Researcher: The target is a GGDEF domain-containing protein from Methylomonas, possibly a single domain of it: MDIDRFKRINDSYGHIIGDNVIKFVASLMCQFAFPHHHVARYGGEELAIIMPDTTLEEAREICENIRAAMEKSHLRRKANNEVIGIVTISIGIARLQCGENVENFIIRADKALYQAKENGRNRVVC

The starting nanobody, numbered sequentially like the target, is: EVQLVESGGGLVQPGGSLRLSCAASGRTSDVYLMGWYRQAPGKGRELVAGILWSKDITGYADSVKGRFTISRDNAKNTLYLQMNSLRPEDTAVYYCAFLALPDDGDYYLPKQYWGQGTLVTVSS

A model of the two together, with the target as the first chain:
Amino acid sequence: MDIDRFKRINDSYGHIIGDNVIKFVASLMCQFAFPHHHVARYGGEELAIIMPDTTLEEAREICENIRAAMEKSHLRRKANNEVIGIVTISIGIARLQCGENVENFIIRADKALYQAKENGRNRVVC
Amino acid sequence: EVQLVESGGGLVQPGGSLRLSCAASGRTSDVYLMGWYRQAPGKGRELVAGILWSKDITGYADSVKGRFTISRDNAKNTLYLQMNSLRPEDTAVYYCAFLALPDDGDYYLPKQYWGQGTLVTVSS
């Protein structure tokens, strides 16, 4: 998962606001995570959720709900300022294949994420 | 705003069953997720079961898997937890929670709404 146009947010509002956006997205992912799911920060603006015992269809529906919740959220500045605007996320999903090592698994998820960005962002690609 | 009222708690013997209900009132549009949490004495609040609003996709804590079943009736705005094969370790205050967009003014971030809790005691 990657926050769409995150550099623009940092350039427009500064790094303090950008860090708060990442924290909000991570908090939202944690709220959508079921008890057996694990949320982790993966690099600067990249986030991951690991979904054991979850089908690809179930994972897609959960991720689509997270994407939709972000799309409908309107972020605000605390200092009595107006809406920062709509911040969206792009999500790539991979299901672990039998005998697959962790590196190849992550590469497939990253490829799906790249396709989400190439296809216009603000979407889930499996 | 969404307001949540739990019911169905009580005293039950080990091996017994209870069904918790959570009635939601107020605005229920833009609900994303519902869940049951519990807090045992001296412990933090833990998520035991969750279900998506949009589809019957559920998840359970290992400690309750196979014994508890979460369900919902969106037409009645009601969330349920069927608890079977209860153990003394299940003794806790049980809370329902909804993740939804608030309906007050210009607040646009999803918010977790909580009920007041219902006590479940499993003891001989």

Modeller: All structures and binding effects here are computed predictions, not measurements.

Researcher: The binder's Gly50, in CDR2, only grazes the target's Phe34. Is a variant with arginine in its place predicted to bind more strongly?

Modeller: No, predicted binding is comparable, so we keep the starting design. Arg50 packs against Phe34 and hydrogen-bonds to the target backbone at Gln31 and Ala33. However, the binder's Leu33 and Leu47 lose Phe34, and its Ser54 loses a hydrogen bond to the target's Asn65. Gains and losses may cancel.

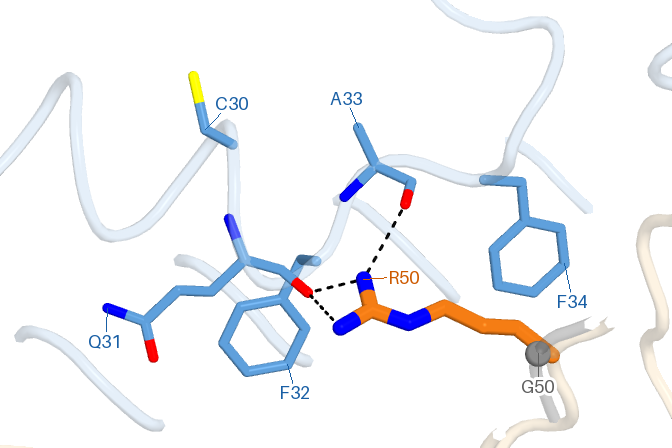
Arginine in place of Gly50 beside target residues Gln31, Ala33 and Phe34, with the old residue gray, the new one orange and the target blue. Here and below, any dashes link polar atoms that lie close in one sampled model; a bond that most other predictions lack is treated as absent in the text.

Researcher: In CDR3, take valine in place of Leu101, which touches the target's Lys72, and asparagine in place of Tyr107, which has no steady contact. Is the pair expected to enhance or reduce affinity?

Modeller: It is expected to enhance it, and this becomes the current lead. Val101 packs against the target's Ala69 and Lys72, and its backbone hydrogen-bonds to Lys72. The binder's Tyr32 gains Ala68, while its Ile57 loses Phe34. Asn107 makes no steady contact. The shorter valine may let the loop settle closer, but neither replacement can be credited alone.

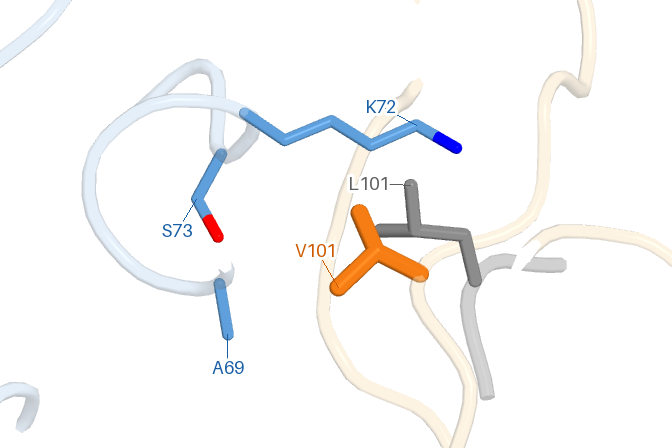
Valine in place of Leu101, with the target's Ala69, Lys72 and Ser73.

Researcher: I'm tempted to skip proline in place of Gly50, with its faint touch on the target's Phe34. Would I miss a better binder?

Modeller: Yes, it is predicted to bind better and becomes the current lead. Pro50 packs against the target's Phe34 and Pro35, and the binder's Ile57 regains Phe34. The binder's Leu33 loses Phe34, its Ile57 loses Ile62 and its Ala61 loses Pro35. A compact, rigid ring probably suits this nonpolar target loop.

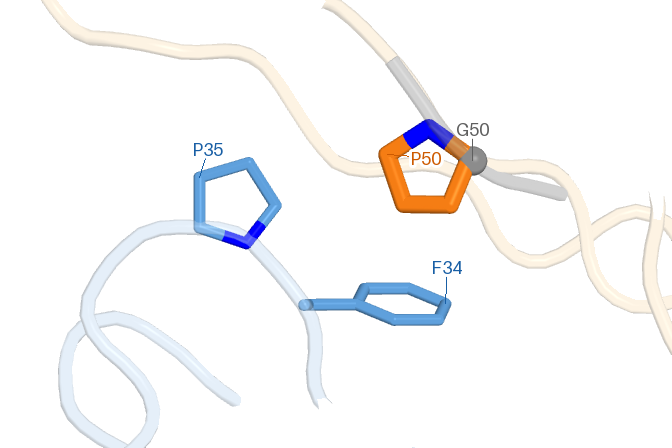
Proline in place of Gly50, with the target's Phe34 and Pro35.

Researcher: Leu99 in CDR3 rests on the target's Gln31 and Phe32. With isoleucine there, is the binder worse than the current lead?

Modeller: Yes, far worse in the prediction. Ile99 touches the same residues, though the binder's Tyr108 loses the target's Lys72. The contacts hardly explain so large a drop; leucine's exact shape may matter.

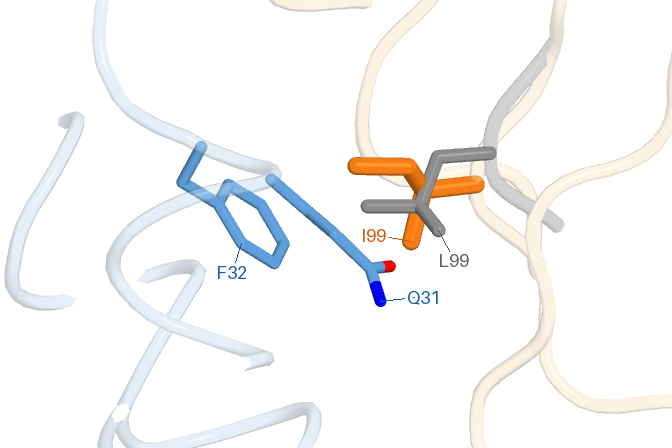
Isoleucine in place of Leu99, with the target's Gln31 and Phe32.

Researcher: Pro110 in CDR3 lies against the target's Phe24 and Leu28. Is lysine in its place expected to increase affinity?

Modeller: No, a large decrease is expected, and the complex cannot be modelled with confidence. A charged, flexible side chain is probably a poor match for this hydrophobic helix face, and the loop also gives up proline's rigidity.

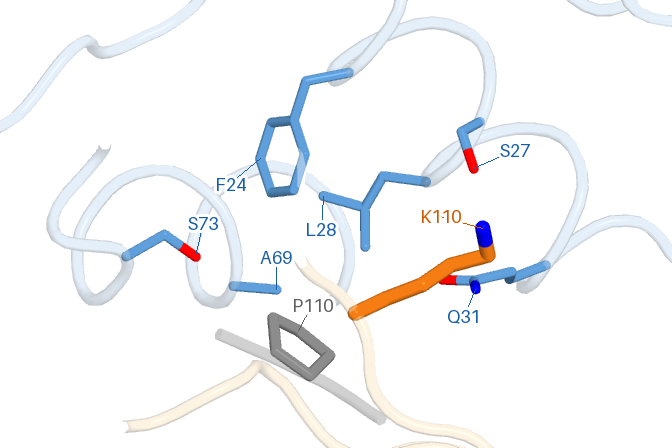
Lysine in place of Pro110, overlaid on the lead's pose, with the target's Phe24 and Leu28.

Researcher: In CDR3, Asn107 now brushes the target's Arg76, and Gln112 brushes its Gln31. Would glutamate in place of Asn107 plus phenylalanine in place of Gln112 bind more weakly or more strongly?

Modeller: Much more weakly, the prediction suggests. Glu107 still only skims Arg76, forming no salt bridge despite the opposite charge. Phe112 packs against Gln31, while the binder's Leu47 loses Phe34. These small changes don't explain the decline or show which replacement causes it.

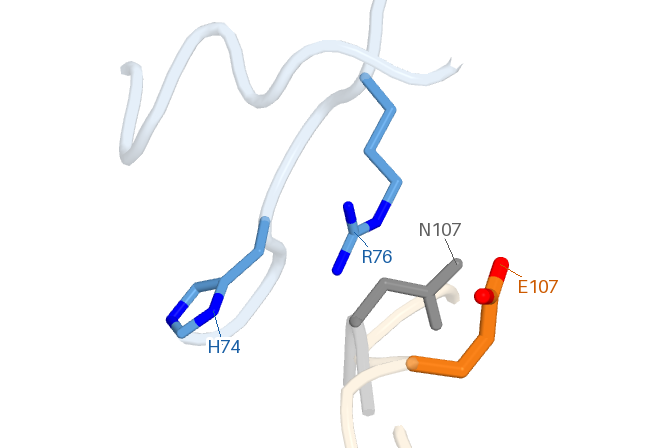
Glutamate in place of Asn107, with the target's His74 and Arg76.

Researcher: Ile57 in CDR2 contacts the target's Phe34, Glu58 and Glu61. Is the variant with valine there predicted to bind more strongly?

Modeller: Yes, predicted binding is stronger, and it becomes the current lead. Val57 keeps those contacts and adds the target's Ile62. Valine is similarly branched but one carbon shorter, so it may nestle more closely between Phe34 and the neighbouring helix.

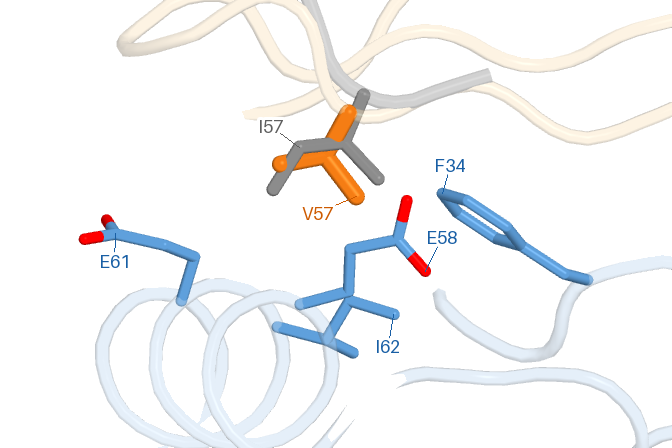
Valine in place of Ile57, with the target's Phe34, Glu58, Glu61 and Ile62.

Researcher: Leu52 in CDR2 sits against the target's Glu61, Ile62 and Asn65. Is isoleucine in its place expected to enhance or reduce affinity?

Modeller: It is expected to reduce it sharply, with no reliable binding arrangement emerging. Isoleucine matches leucine in size but branches nearer the backbone, so I infer that this spot depends on shape as well as hydrophobicity.

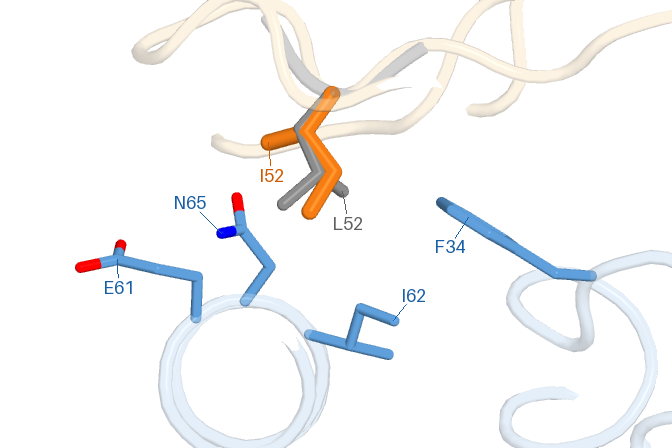
Isoleucine in place of Leu52, overlaid on the lead's pose, with the target's Glu61, Ile62 and Asn65.

Researcher: Asp30 in CDR1 forms a salt bridge with the target's Lys72, and the backbone of Asp106 in CDR3 hydrogen-bonds to its Arg76. Would I miss a better binder by dropping the variant with serine in place of Asp30 and tyrosine in place of Asp106?

Modeller: No, drop it; predicted binding declines steeply and the binder's placement becomes uncertain. Both replacements remove negative charge near positive target residues, which may be the cause, but this variant cannot separate their effects.

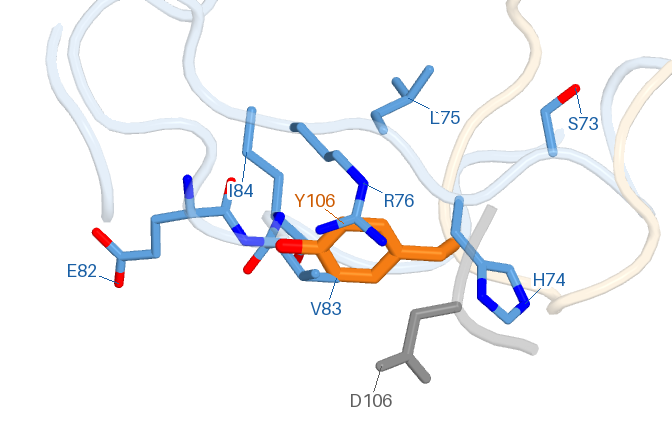
Tyrosine in place of Asp106, overlaid on the lead's pose, with the target's His74, Leu75 and Arg76.

Researcher: Leu33 in CDR1 packs against the target's Phe32. Does valine in its place make a worse binder than the current lead?

Modeller: Yes, a much worse one by prediction. The binder shifts, and Val33 meets the target's Ser27 instead. The binder's Leu52 loses Asn65 and its Tyr108 loses Ser73. Leucine's reach and shape probably help seat the binder on Phe32.

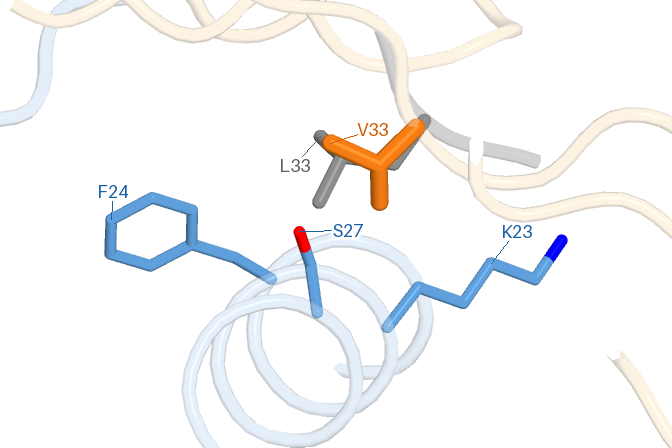
Valine in place of Leu33, with the earlier binder overlaid on the new pose, near the target's Lys23, Phe24 and Ser27.

Researcher: Is serine in place of Asp30 alone, at the salt bridge to the target's Lys72, expected to increase affinity?

Modeller: No, a large decrease is expected, with no trustworthy model of the complex. Short, neutral serine cannot pair charges with Lys72, so that bridge appears important. This replacement could account for the earlier double variant's result, leaving the effect of Tyr106 unknown.

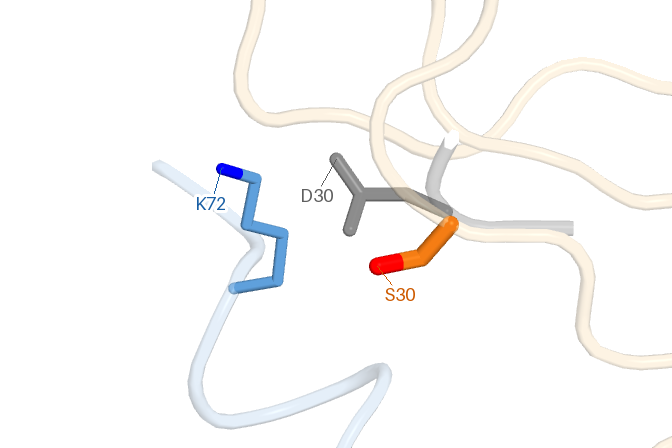
Serine in place of Asp30, overlaid on the lead's pose, with the target's Lys72.

Researcher: Ser54 in CDR2 hydrogen-bonds to the target's Asn65. Would aspartate there bind more weakly or more strongly than the current lead?

Modeller: Far more weakly in the prediction, which finds no convincing way to dock it. Aspartate cannot donate a hydrogen bond as serine's hydroxyl can, and its charge may be repelled by the target's nearby Glu61.

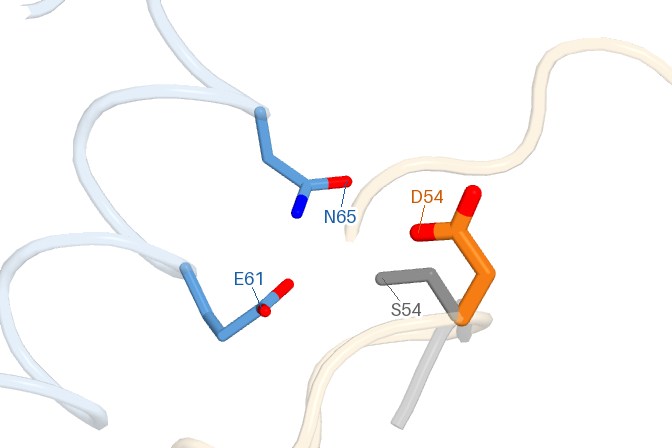
Aspartate in place of Ser54, overlaid on the lead's pose, with the target's Glu61 and Asn65.

Researcher: Pro50 rests on the target's Phe34 and Pro35. Is the variant with isoleucine in its place predicted to bind more strongly?

Modeller: No, predicted binding is much weaker, and the bound arrangement is unresolved. Size alone is an unlikely explanation, since arginine is tolerated here in the starting design. Isoleucine's branching beside the backbone may crowd a space that accepts a compact ring or a flexible chain.

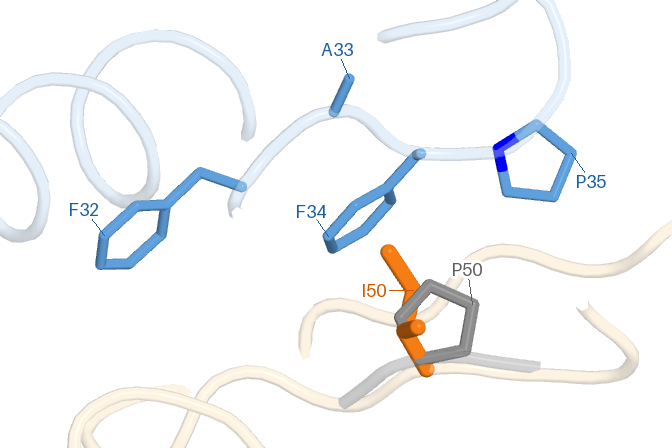
Isoleucine in place of Pro50, overlaid on the lead's pose, with the target's Phe34 and Pro35.

Researcher: Is alanine in place of Leu99, which touches the target's Gln31 and Phe32, expected to enhance or reduce affinity?

Modeller: A large reduction is expected, and no dependable complex emerges. Alanine probably leaves a gap beside Phe32. Taken with isoleucine, this suggests the position needs both leucine's bulk and its shape.

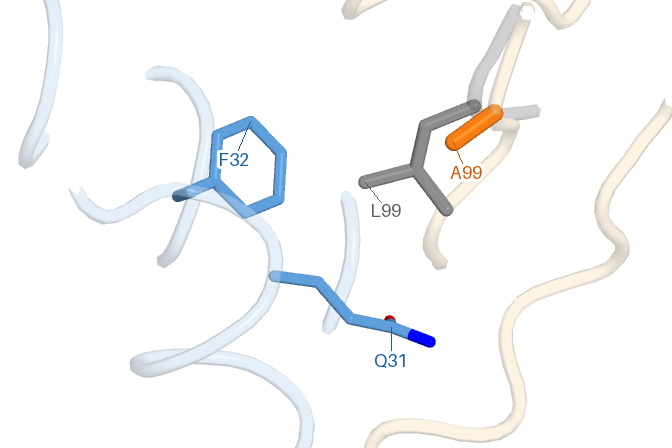
Alanine in place of Leu99, overlaid on the lead's pose, with the target's Gln31 and Phe32.

Researcher: Tyr32 in CDR1 lies against the target's Phe32, Ala68 and Ala69. If I leave out isoleucine in its place, do I miss a better binder?

Modeller: No, predicted binding falls heavily, and the binder cannot be placed with confidence. A flat aromatic ring can cover the small alanines while meeting the target's phenylalanine, a span isoleucine probably cannot match.

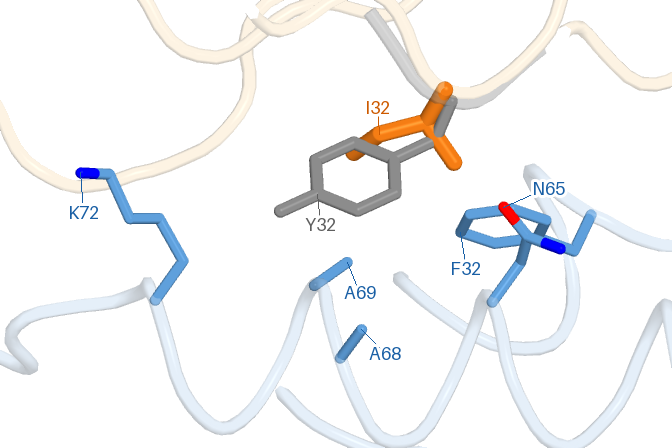
Isoleucine in place of Tyr32, overlaid on the lead's pose, with the target's Phe32, Ala68 and Ala69.

Researcher: With isoleucine in place of Leu33, against the target's Phe32, is the binder worse than the current lead?

Modeller: Yes, it is predicted to be far worse. Ile33 still touches Phe32, but the binder moves: its Val101 loses the target's Ala69 and Lys72, and its Tyr108 loses Lys72. Valine and isoleucine both branch beside the backbone, which may be what unseats it.

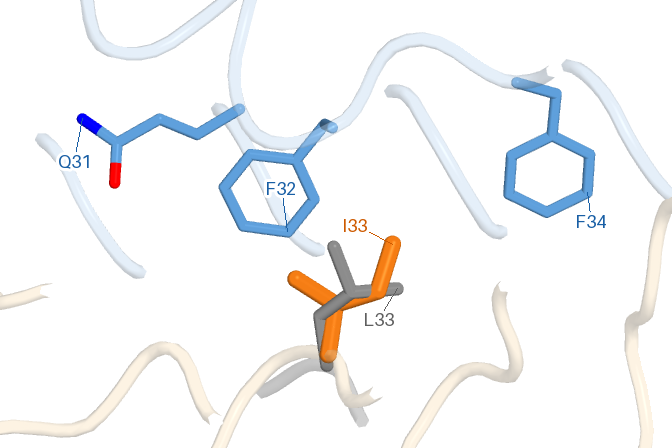
Isoleucine in place of Leu33, with the target's Gln31, Phe32 and Phe34.

Researcher: Is tyrosine in place of Leu52, on the target's Glu61, Ile62 and Asn65, expected to increase affinity?

Modeller: No, a steep decrease is expected. Tyr52 packs against the target's Phe32, Phe34, Ile62 and Asn65 and hydrogen-bonds to the Phe32 backbone, while the binder's Ser54 gains a hydrogen bond to Glu61. Yet the binder's Asp62 loses its hydrogen bond to His36, and its Tyr108 loses Ser73. The contacts don't clearly explain the drop, though the larger ring may strain a fit that suits leucine.

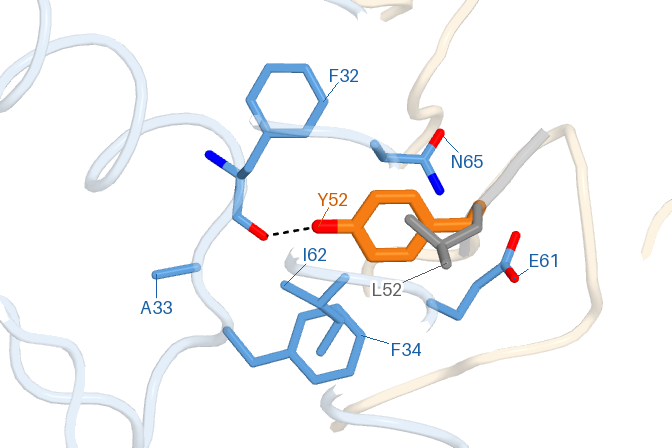
Tyrosine in place of Leu52, with the target's Phe32, Phe34, Ile62 and Asn65.

Researcher: Take valine in place of Leu33, on the target's Phe32, with glutamate in place of Tyr108 in CDR3. That tyrosine packs against the target's Lys72, Ser73 and His74, with a backbone-to-backbone hydrogen bond to His74. Would binding be weaker or stronger?

Modeller: Far weaker by prediction, with no credible bound structure. Val33 is already unfavorable alone. Glutamate doesn't rescue it and may sacrifice the ring's packing, but its own effect is not isolated.

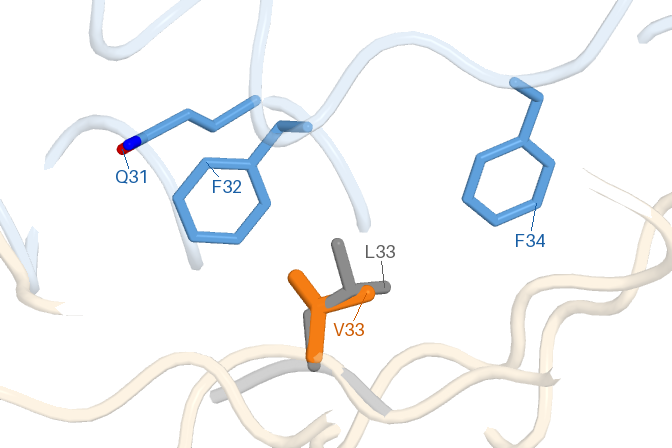
Valine in place of Leu33, overlaid on the lead's pose, with the target's Gln31, Phe32 and Phe34.

Researcher: Which design comes out best overall?

Modeller: The one carrying Pro50, Val57, Val101 and Asn107. It is predicted to bind far better than the start, with moderate confidence in the interface. Its sequence is: EVQLVESGGGLVQPGGSLRLSCAASGRTSDVYLMGWYRQAPGKGRELVAPILWSKDVTGYADSVKGRFTISRDNAKNTLYLQMNSLRPEDTAVYYCAFLAVPDDGDNYLPKQYWGQGTLVTVSS

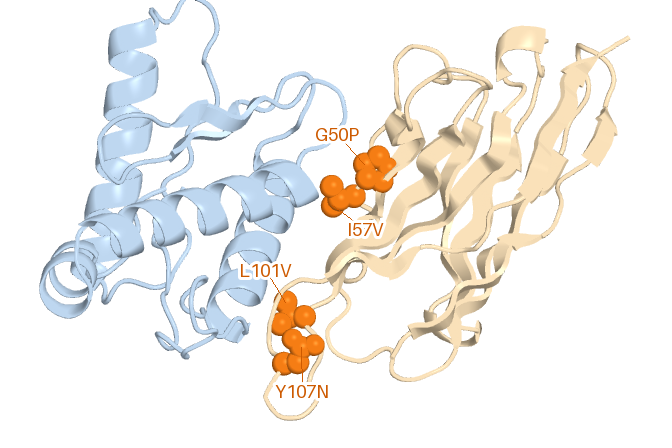
The final complex, with the target pale blue, the binder pale orange and side chains that differ from the start as orange spheres.

Researcher: What does this target want from a binder?

Modeller: The predictions favor closely fitted nonpolar side chains. The binder's Tyr32, Leu33 and Leu99 gather around the target's Phe32. Compact Pro50 and Val57 meet the target's Phe34, Leu52 fits against its Ile62, and Pro110 covers its Phe24 and Leu28. The binder's Val101 and Tyr108 add packing at Lys72, though neither is changed alone.

Among polar contacts, they favor a negative charge at binder position 30 for the target's Lys72, and a small neutral hydroxyl at 54 for its Asn65.

They disfavor isoleucine for the binder's leucines at 33, 52 and 99, and at positions 32 and 50. They also argue against shrinking 33 or 99, tyrosine at 52, aspartate at 54 and lysine at 110. On this surface, the right shape appears to count for more than added contacts.